Researcher: The target is the MarR family transcriptional regulator from Lysinibacillus endophyticus.
Target sequence: MKINSSLIETVMNSLFVAKKTFEALPPLPPGIKPIYHRVLNLLYLNKEQEKEFRVSELSVALDMQLPNMTKIINEMTDSGLVQKVRSNQDKRAVFIQITEEGTDYFINHVLVYRKRLQEEFEDIDEEDCYTMIRMIHTIQKKIQKAYDRNGEM
Starting binder, the first parent sequence: MRRRLNEDDFSEWELFEMKFFGGLFSFSLLERVADELDLKSWEDIKEYYSKYYTEEQLEEMKRLAEILFQ

Predicted structure:
């Protein structure tokens, strides 16, 4: 069966509905940027593994430009979510650690919601999830390619 | 010189994922990084991230990379 315009439209509407669903979720607290959650996630997950991160290592791990990562870390330090700690000496190395406030924040604003979603998704087939991820990516590429052809110079 | 991202480079969906899920690894972020850094295999991705991520995190990346590179 060939894909027709009606099916394409229905697929695109489903993506729009999915996006609207996430837009209805609560806003971030004032002064908090989404990228702070990404930093907290990495630091939180590596806390028990004793991996310590300098800002330059966060920059690589999160694929961020170093000046931008430095700015973000300074903002998060000012908000109390992370702290800078000097090494036991090693050379003046400064490491970034999640604080107790940052940990509590991450748990209550990210992990609690993730756990609720995991519970709701418990009966969904894992392979269906990966198929959906691949198909959304494929559809995104096809849509982008269709419009890039008009912008090619 | 600027092969890495800054906070203005993320898509609206990537920002939503960071906001609600923490945003470490999703298919769209992994695809963007692989494309920007010209990573062409799971071994390239593993070599790039292995210093900073645990084996459990790398195993999750591997599943996404298999989809990306198949």
């Amino acid at each position: 069966m060939k894909i027709n315009s009606s099916l394409i439209e229905t697929v695109m509407n489903s993506l729009f509905v999915a996006k609207k669903t996430f837009e209805a979720l609560p806003p971030l607290p004032p002064g908090i940027k989404p990228i702070y959650h990404r930093v907290l996630n990495l630091l939180y997950l590596n806390k028990e593994q004793e991996k310590e991160f300098r800002v330059s290592e966060l920059s690589v791990a999160l694929d961020m430009q170093l000046p931008n990562m430095t700015k973000i870390i300074n903002e998060m330090t000012d908000s109390g979510l992370v702290q800078k700690v000097r090494s036991n000496q090693d050379k003046r190395a400064v490491f970034i650690q999640i604080t107790e406030e940052g940990t509590d924040y991450f748990i209550n604003h990210v992990l609690v919601y993730r756990k609720r979603l995991q519970e709701e998704f418990e009966d969904i087939d894992e392979e269906d999830c990966y198929t959906m991820i691949r198909m959304i990516h494929t559809i995104q590429k096809k849509i982008q390619k269709a419009y890039d052809r008009n912008g090619e110079m | 010189m600027r092969r890495r991202l800054n906070e203005d480079d993320f898509s609206e969906w990537e920002l939503f994922e960071m906001k609600f899920f923490g945003g470490l690894f999703s298919f769209s972020l992994l695809e963007r990084v692989a494309d920007e850094l010209d990573l062409k295999s799971w071994e390239d991705i593993k070599e790039y991230y292995s210093k900073y991520y645990t084996e459990e995190q790398l195993e999750e990346m591997k599943r996404l990379a298999e989809i990306l590179f198949q």
Every structure and binding effect discussed here is computed, not measured, and may be mistaken.

Researcher: Say whether R to V at position 63, in the binder's last helix, raises binding.

Modeller: It doesn't; predicted binding is flat, so the parent sequence stays as it is. R63 forms a salt bridge with the target's E126 and packs against Y130. V63 keeps only the Y130 contact. The lost charge pair probably contributes little overall.

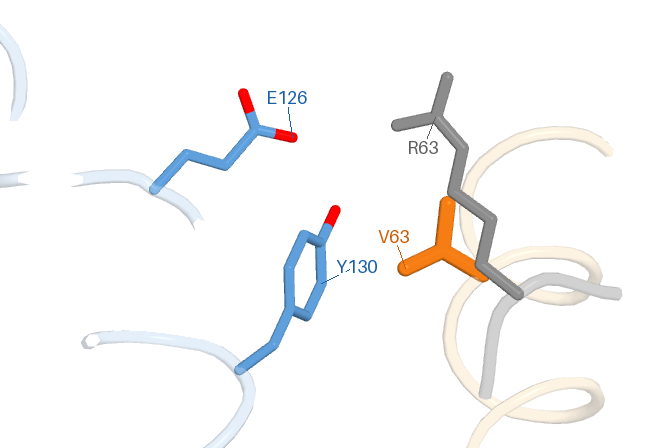
R63V with the target's E126 and Y130; old side chain gray, new one orange, target residues blue. Throughout, dashed lines are the polar contacts of just the one model drawn; the text counts only contacts that most of the models share.

Researcher: Would F to A at position 16, in the first helix, leave the binder binding the target any differently from the parent sequence?

Modeller: Yes, more strongly, by prediction, and the mutation is carried forward. F16 has no steady contact with the target, whereas A16 sits against the target's F22. Elsewhere, N6 gains an H-bond to Q65 and the backbone of F21 gains one to R114, while F27 loses I133 and E31 loses its salt bridge with K141. A likely reason for the net gain is that a small side chain fits better beside F22 than a bulky ring.

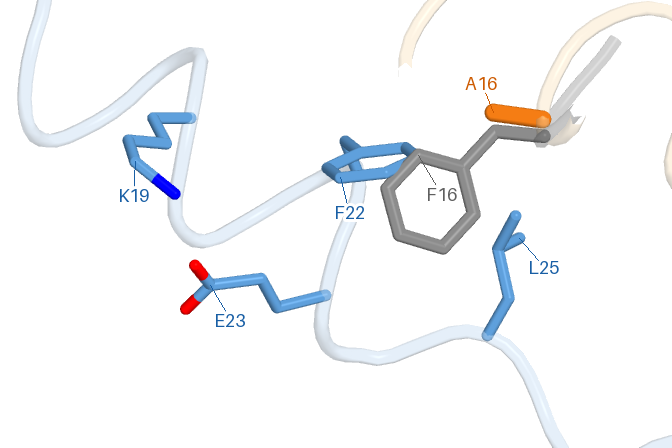
F16A beside the target's K19, F22, E23 and L25.

Researcher: Does E to R at position 36, in the second helix, render the binder less effective at binding the target?

Modeller: No, more effective, according to the model, so R36 joins A16 in the parent sequence. E36 makes no steady contact. R36 forms a salt bridge with the target's D63, and the binder's R4 now pairs with D63 as well. Swapping a negative charge for a positive one near an acidic residue plausibly accounts for the improvement.

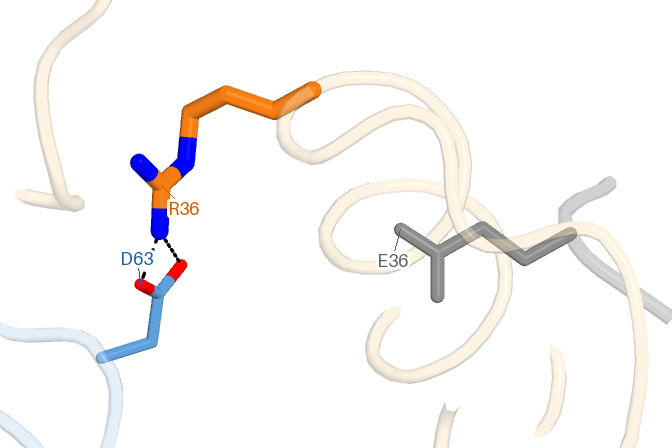
E36R near the target's D63, with the old binder laid onto the new pose.

Researcher: What happens to affinity for the target when G to S is introduced at position 23, in the loop after the first helix?

Modeller: Predicted affinity holds steady, and G23 stays. The backbone at this position H-bonds to the target's R38 with either residue, and the serine side chain adds no contact of its own. R4 and E17 pick up polar contacts with S59 and R38, but Y52 loses F53 and E7 comes near the like-charged E75. These shifts may roughly cancel.

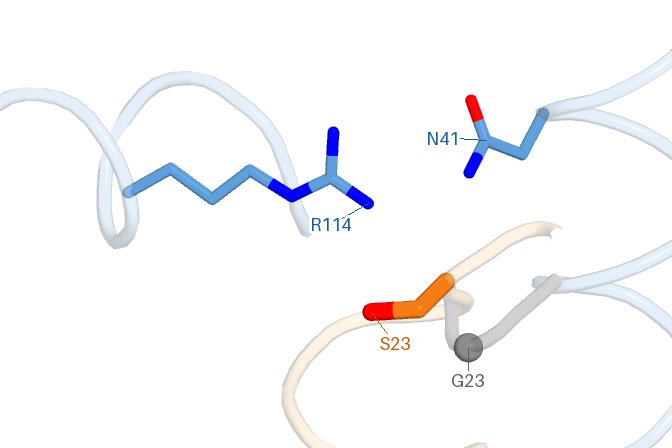
G23S near the target's N41 and R114.

Researcher: Explain what E to D at position 7, in the loop near the binder's start, does to binding.

Modeller: It leaves predicted binding unchanged, and the parent sequence keeps E7. That glutamate forms salt bridges with the target's K33 and K71, and it both packs against N68 and H-bonds to it through backbone and side chain. D7 keeps the two H-bonds but loses the salt bridges and the packing. Aspartate has the same charge on a shorter side chain, which may be why it no longer reaches the lysines. Their loss appears to cost little.

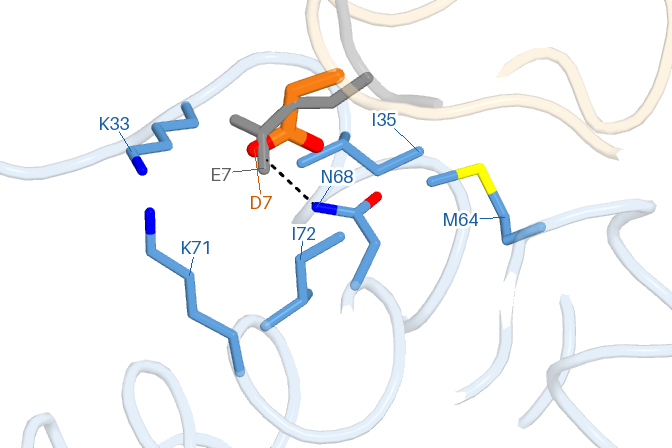
E7D with the target's K33, I35, M64, N68, K71 and I72.

Researcher: Say whether F to W at position 21, late in the first helix, raises binding.

Modeller: It doesn't; the mutant is predicted to bind about as well as the parent sequence, which is retained. F21 packs against the target's R114 and L117, and W21 does the same while its backbone H-bonds to R114. Away from the mutation, R4 loses its salt bridge with D63. One large aromatic seems able to stand in for another here.

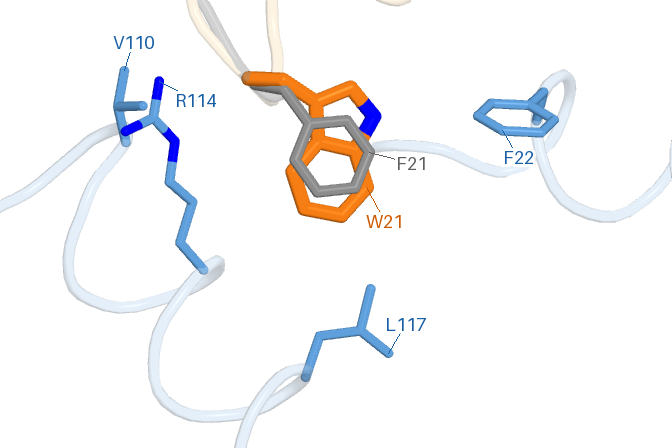
F21W against the target's F22, V110, R114 and L117.

Researcher: Would F to R at position 10, in the loop before the first helix, leave the binder binding any differently from the parent sequence?

Modeller: Yes, far more weakly, by prediction, so F10 stays. F10 packs against the target's I35 and M64, both hydrophobic. R10 gives up that packing and lies near R38, which has the same charge. Its side chain does H-bond to the backbone of L62 and D63, but nearby L5 loses a backbone H-bond to D63, and E7 loses both of its H-bonds to N68. The likeliest cause is a charged group replacing a greasy ring at a hydrophobic spot.

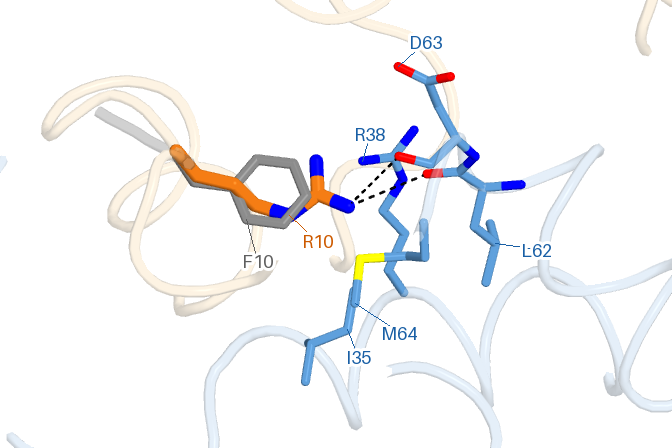
F10R with the target's I35, R38, L62, D63 and M64.

Researcher: Does F to R at position 27, in the second helix, render the binder less effective at binding the target?

Modeller: Yes, less effective, on the model's reckoning, and the parent sequence keeps F27. In this comparison F27 packs against the target's I133, while R27 only grazes Q140. E14 and E17 gain salt bridges with R38, yet R4 loses its own with D63, and V33 no longer packs there. Losing hydrophobic contact with I133 probably matters most.

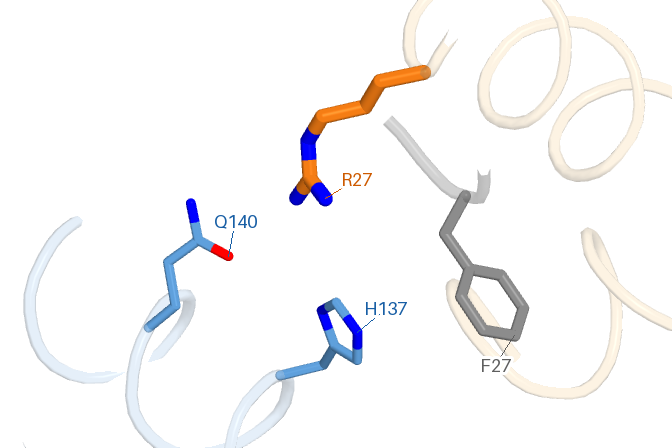
F27R near the target's H137 and Q140, with the old binder laid onto the new pose.

Researcher: What happens to affinity when R to D is introduced at position 4, in the opening loop?

Modeller: Predicted affinity falls, so R4 remains. R4 packs against the target's V60, D63, M64 and Q65, pairs with D63 and H-bonds to Q65 through its backbone. D4 has no steady contact at all. Neighbouring L5 loses its backbone H-bonds to D63 and Q65, and N6 comes away from N68. Two negative charges, D4 and the target's D63, would repel, which could explain why this stretch lets go.

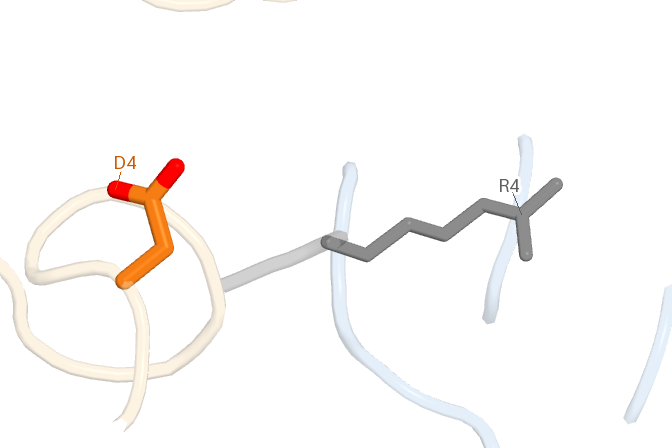
R4D, with the old binder laid onto the new pose and no target residue close enough to be drawn.

Researcher: Explain what Q to E at position 57, in the last helix, does to binding.

Modeller: It impairs predicted binding, and Q57 is kept. Q57 packs against the target's L45, and E57 makes only slight contact with it. E7, at a distance, also loses its side-chain H-bond to N68. The two side chains are nearly the same size, so the added negative charge beside a leucine is the probable culprit, though the contact changes are modest.

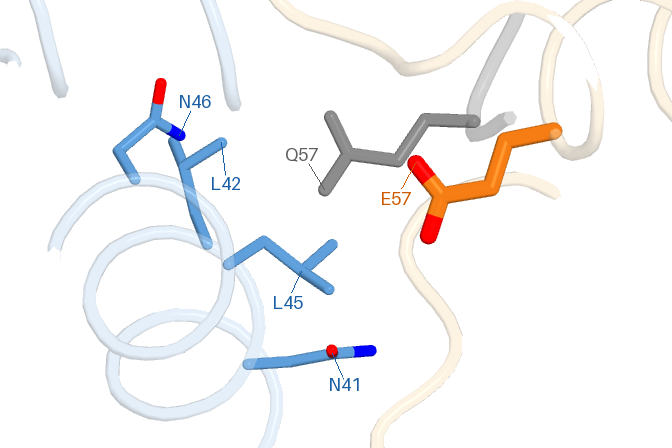
Q57E with the target's N41, L42, L45 and N46.

Researcher: Back to position 4: say whether R to L raises binding.

Modeller: It doesn't; predicted binding is level with the parent sequence, which still carries R4. L4 loses the salt bridge with the target's D63 and the contact with V60, but it still packs against D63, M64 and Q65 and keeps the backbone H-bond to Q65. Set beside the aspartate mutant, this suggests that staying in contact here matters more than the positive charge.

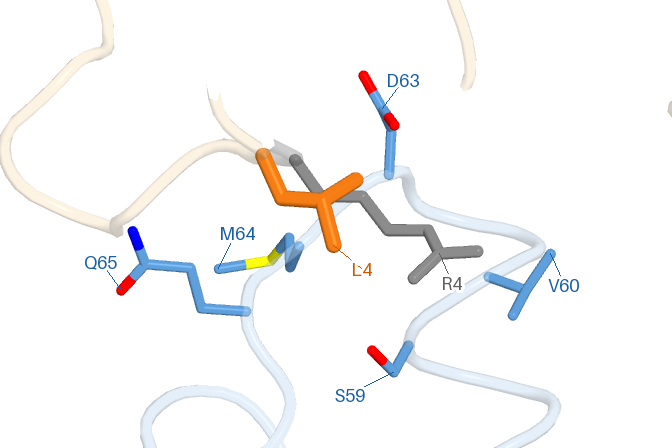
R4L with the target's S59, V60, D63, M64 and Q65.

Researcher: Would G to D at position 23 leave the binder binding the target any differently from the parent sequence?

Modeller: No, essentially no differently, as far as the model can tell, and G23 stays. The backbone H-bond from G23 to the target's R38 disappears. D23 makes only light contact with R38, N41 and R114, and L24 next door no longer packs against N41. The contacts look poorer, so they don't explain why the prediction holds level.

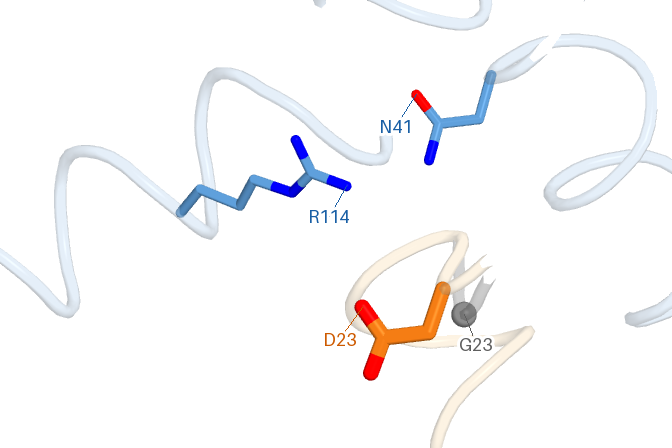
G23D near the target's N41 and R114.

Researcher: Does N to S at position 6, in the opening loop, render the binder less effective?

Modeller: No; it is predicted to be equally effective, and N6 is retained. N6 packs against the target's N68, while the smaller S6 only brushes M64, Q65 and N68. The asparagine's packing probably adds little to the total.

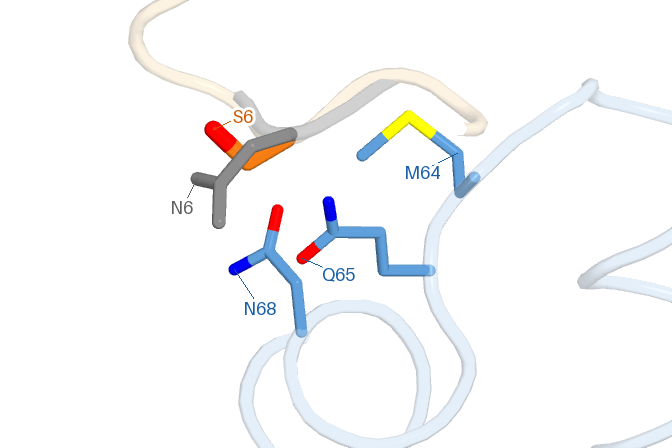
N6S with the target's M64, Q65 and N68.

Researcher: What happens to affinity when Q to Y is introduced at position 70, the binder's last residue?

Modeller: Predicted affinity holds steady, and Q70 stays. Q70 has a glancing contact with the target's R134, and Y70 has an equally slight one with K141. Neither side chain engages the target firmly, so a flat result is unsurprising.

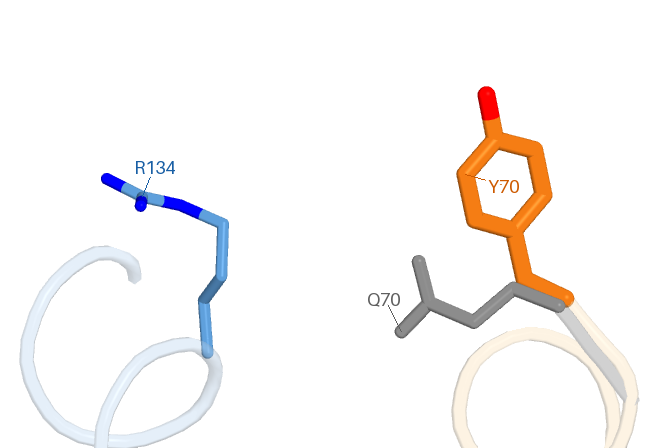
Q70Y near the target's R134.

Researcher: Explain what L to F at position 5, in the opening loop, does to binding.

Modeller: It impairs binding in the predictions, and L5 is kept. The backbone H-bonds to the target's D63 and Q65 survive, and F5 even adds packing against D63. However, E7 loses both its backbone and side-chain H-bonds to N68. The bulkier ring may disturb the loop around it, but that is a tentative reading.

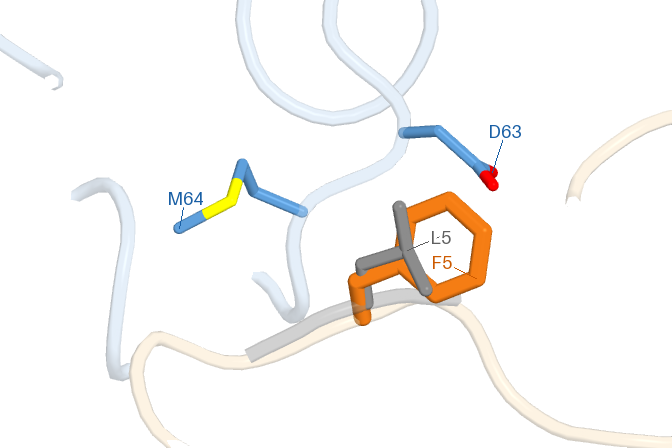
L5F with the target's D63 and M64.

Researcher: Say whether M to D at position 18, in the first helix, raises binding.

Modeller: It doesn't; it lowers it, by prediction, so M18 stays. M18 packs against the target's P34, I35 and R38, and its backbone H-bonds to H37. D18 still touches P34 and R38 but loses I35 and the H-bond. A short, charged side chain is probably a poor replacement for a long hydrophobic one next to proline and isoleucine.

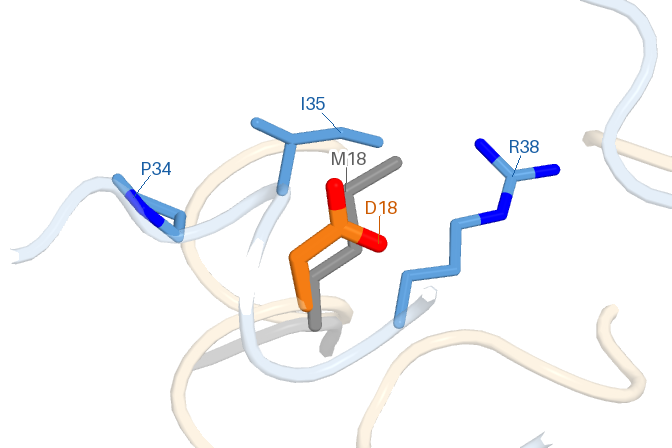
M18D with the target's P34, I35 and R38.

Researcher: Would R to Q at position 3, in the opening loop, leave the binder binding any differently from the parent sequence?

Modeller: Yes, more strongly, the model predicts, and Q3 is carried forward alongside A16 and R36. R3 only skims the target's Q65, whereas Q3 H-bonds to it. That new bond between two neutral polar side chains is the likely source of the gain.

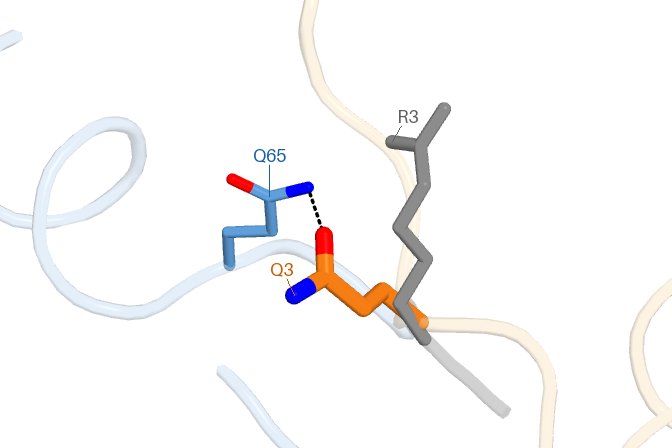
R3Q beside the target's Q65.

Researcher: Does Q to K at position 3 then render the binder less effective at binding the target?

Modeller: Yes, less effective, by prediction, so Q3 stays. K3 loses the H-bond to the target's Q65 and is left with a faint contact, much like the original R3. A long, positively charged side chain seems to suit this spot less well than glutamine.

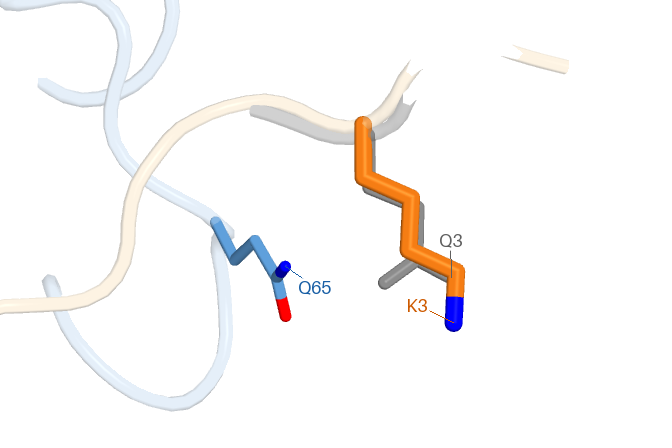
Q3K beside the target's Q65.

Researcher: Which sequence is the overall best?

Modeller: The parent sequence as it now stands, with Q3, A16 and R36. It is predicted to bind far better than the starting binder.
Final binder: MRQRLNEDDFSEWELAEMKFFGGLFSFSLLERVADRLDLKSWEDIKEYYSKYYTEEQLEEMKRLAEILFQ

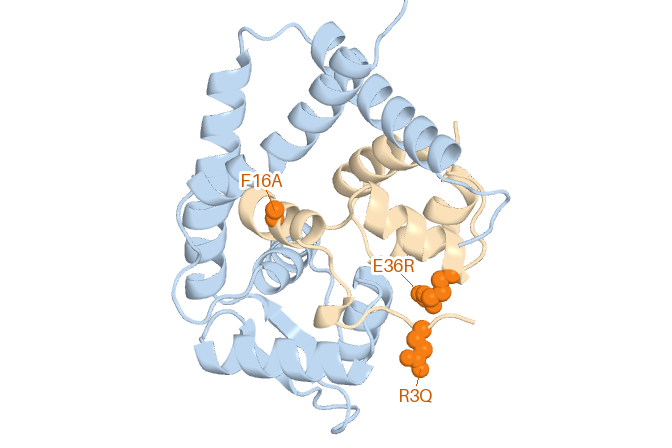
The whole final complex, target pale blue and binder pale orange, with the side chains that differ from the start as orange spheres.

Researcher: What does this target want from a binder?

Modeller: The predictions favor hydrophobic side chains where the target is hydrophobic: F10 against I35 and M64, and M18 against P34 and I35. Arginine at 10 and aspartate at 18 both weaken predicted binding. F27 also looks worth keeping over arginine, although its contact with I133 comes and goes between models. Position 16 favors a small alanine beside F22.

Around the target's D63, the predictions favor positive charge at position 36. Position 4 accepts arginine or leucine, which both hold the surface, but not aspartate. Position 5 favors leucine over phenylalanine. Neutral glutamine does best at position 3, where it H-bonds to Q65, and at position 57, beside L45; charged replacements at either do worse.

Other positions look tolerant of the mutations tried: 6, 7, 21, 23, 63 and 70. So a lost salt bridge, as at 7 or 63, need not be costly. What to avoid is charge against the hydrophobic patches, negative charge facing D63, and bulk where the fit is close.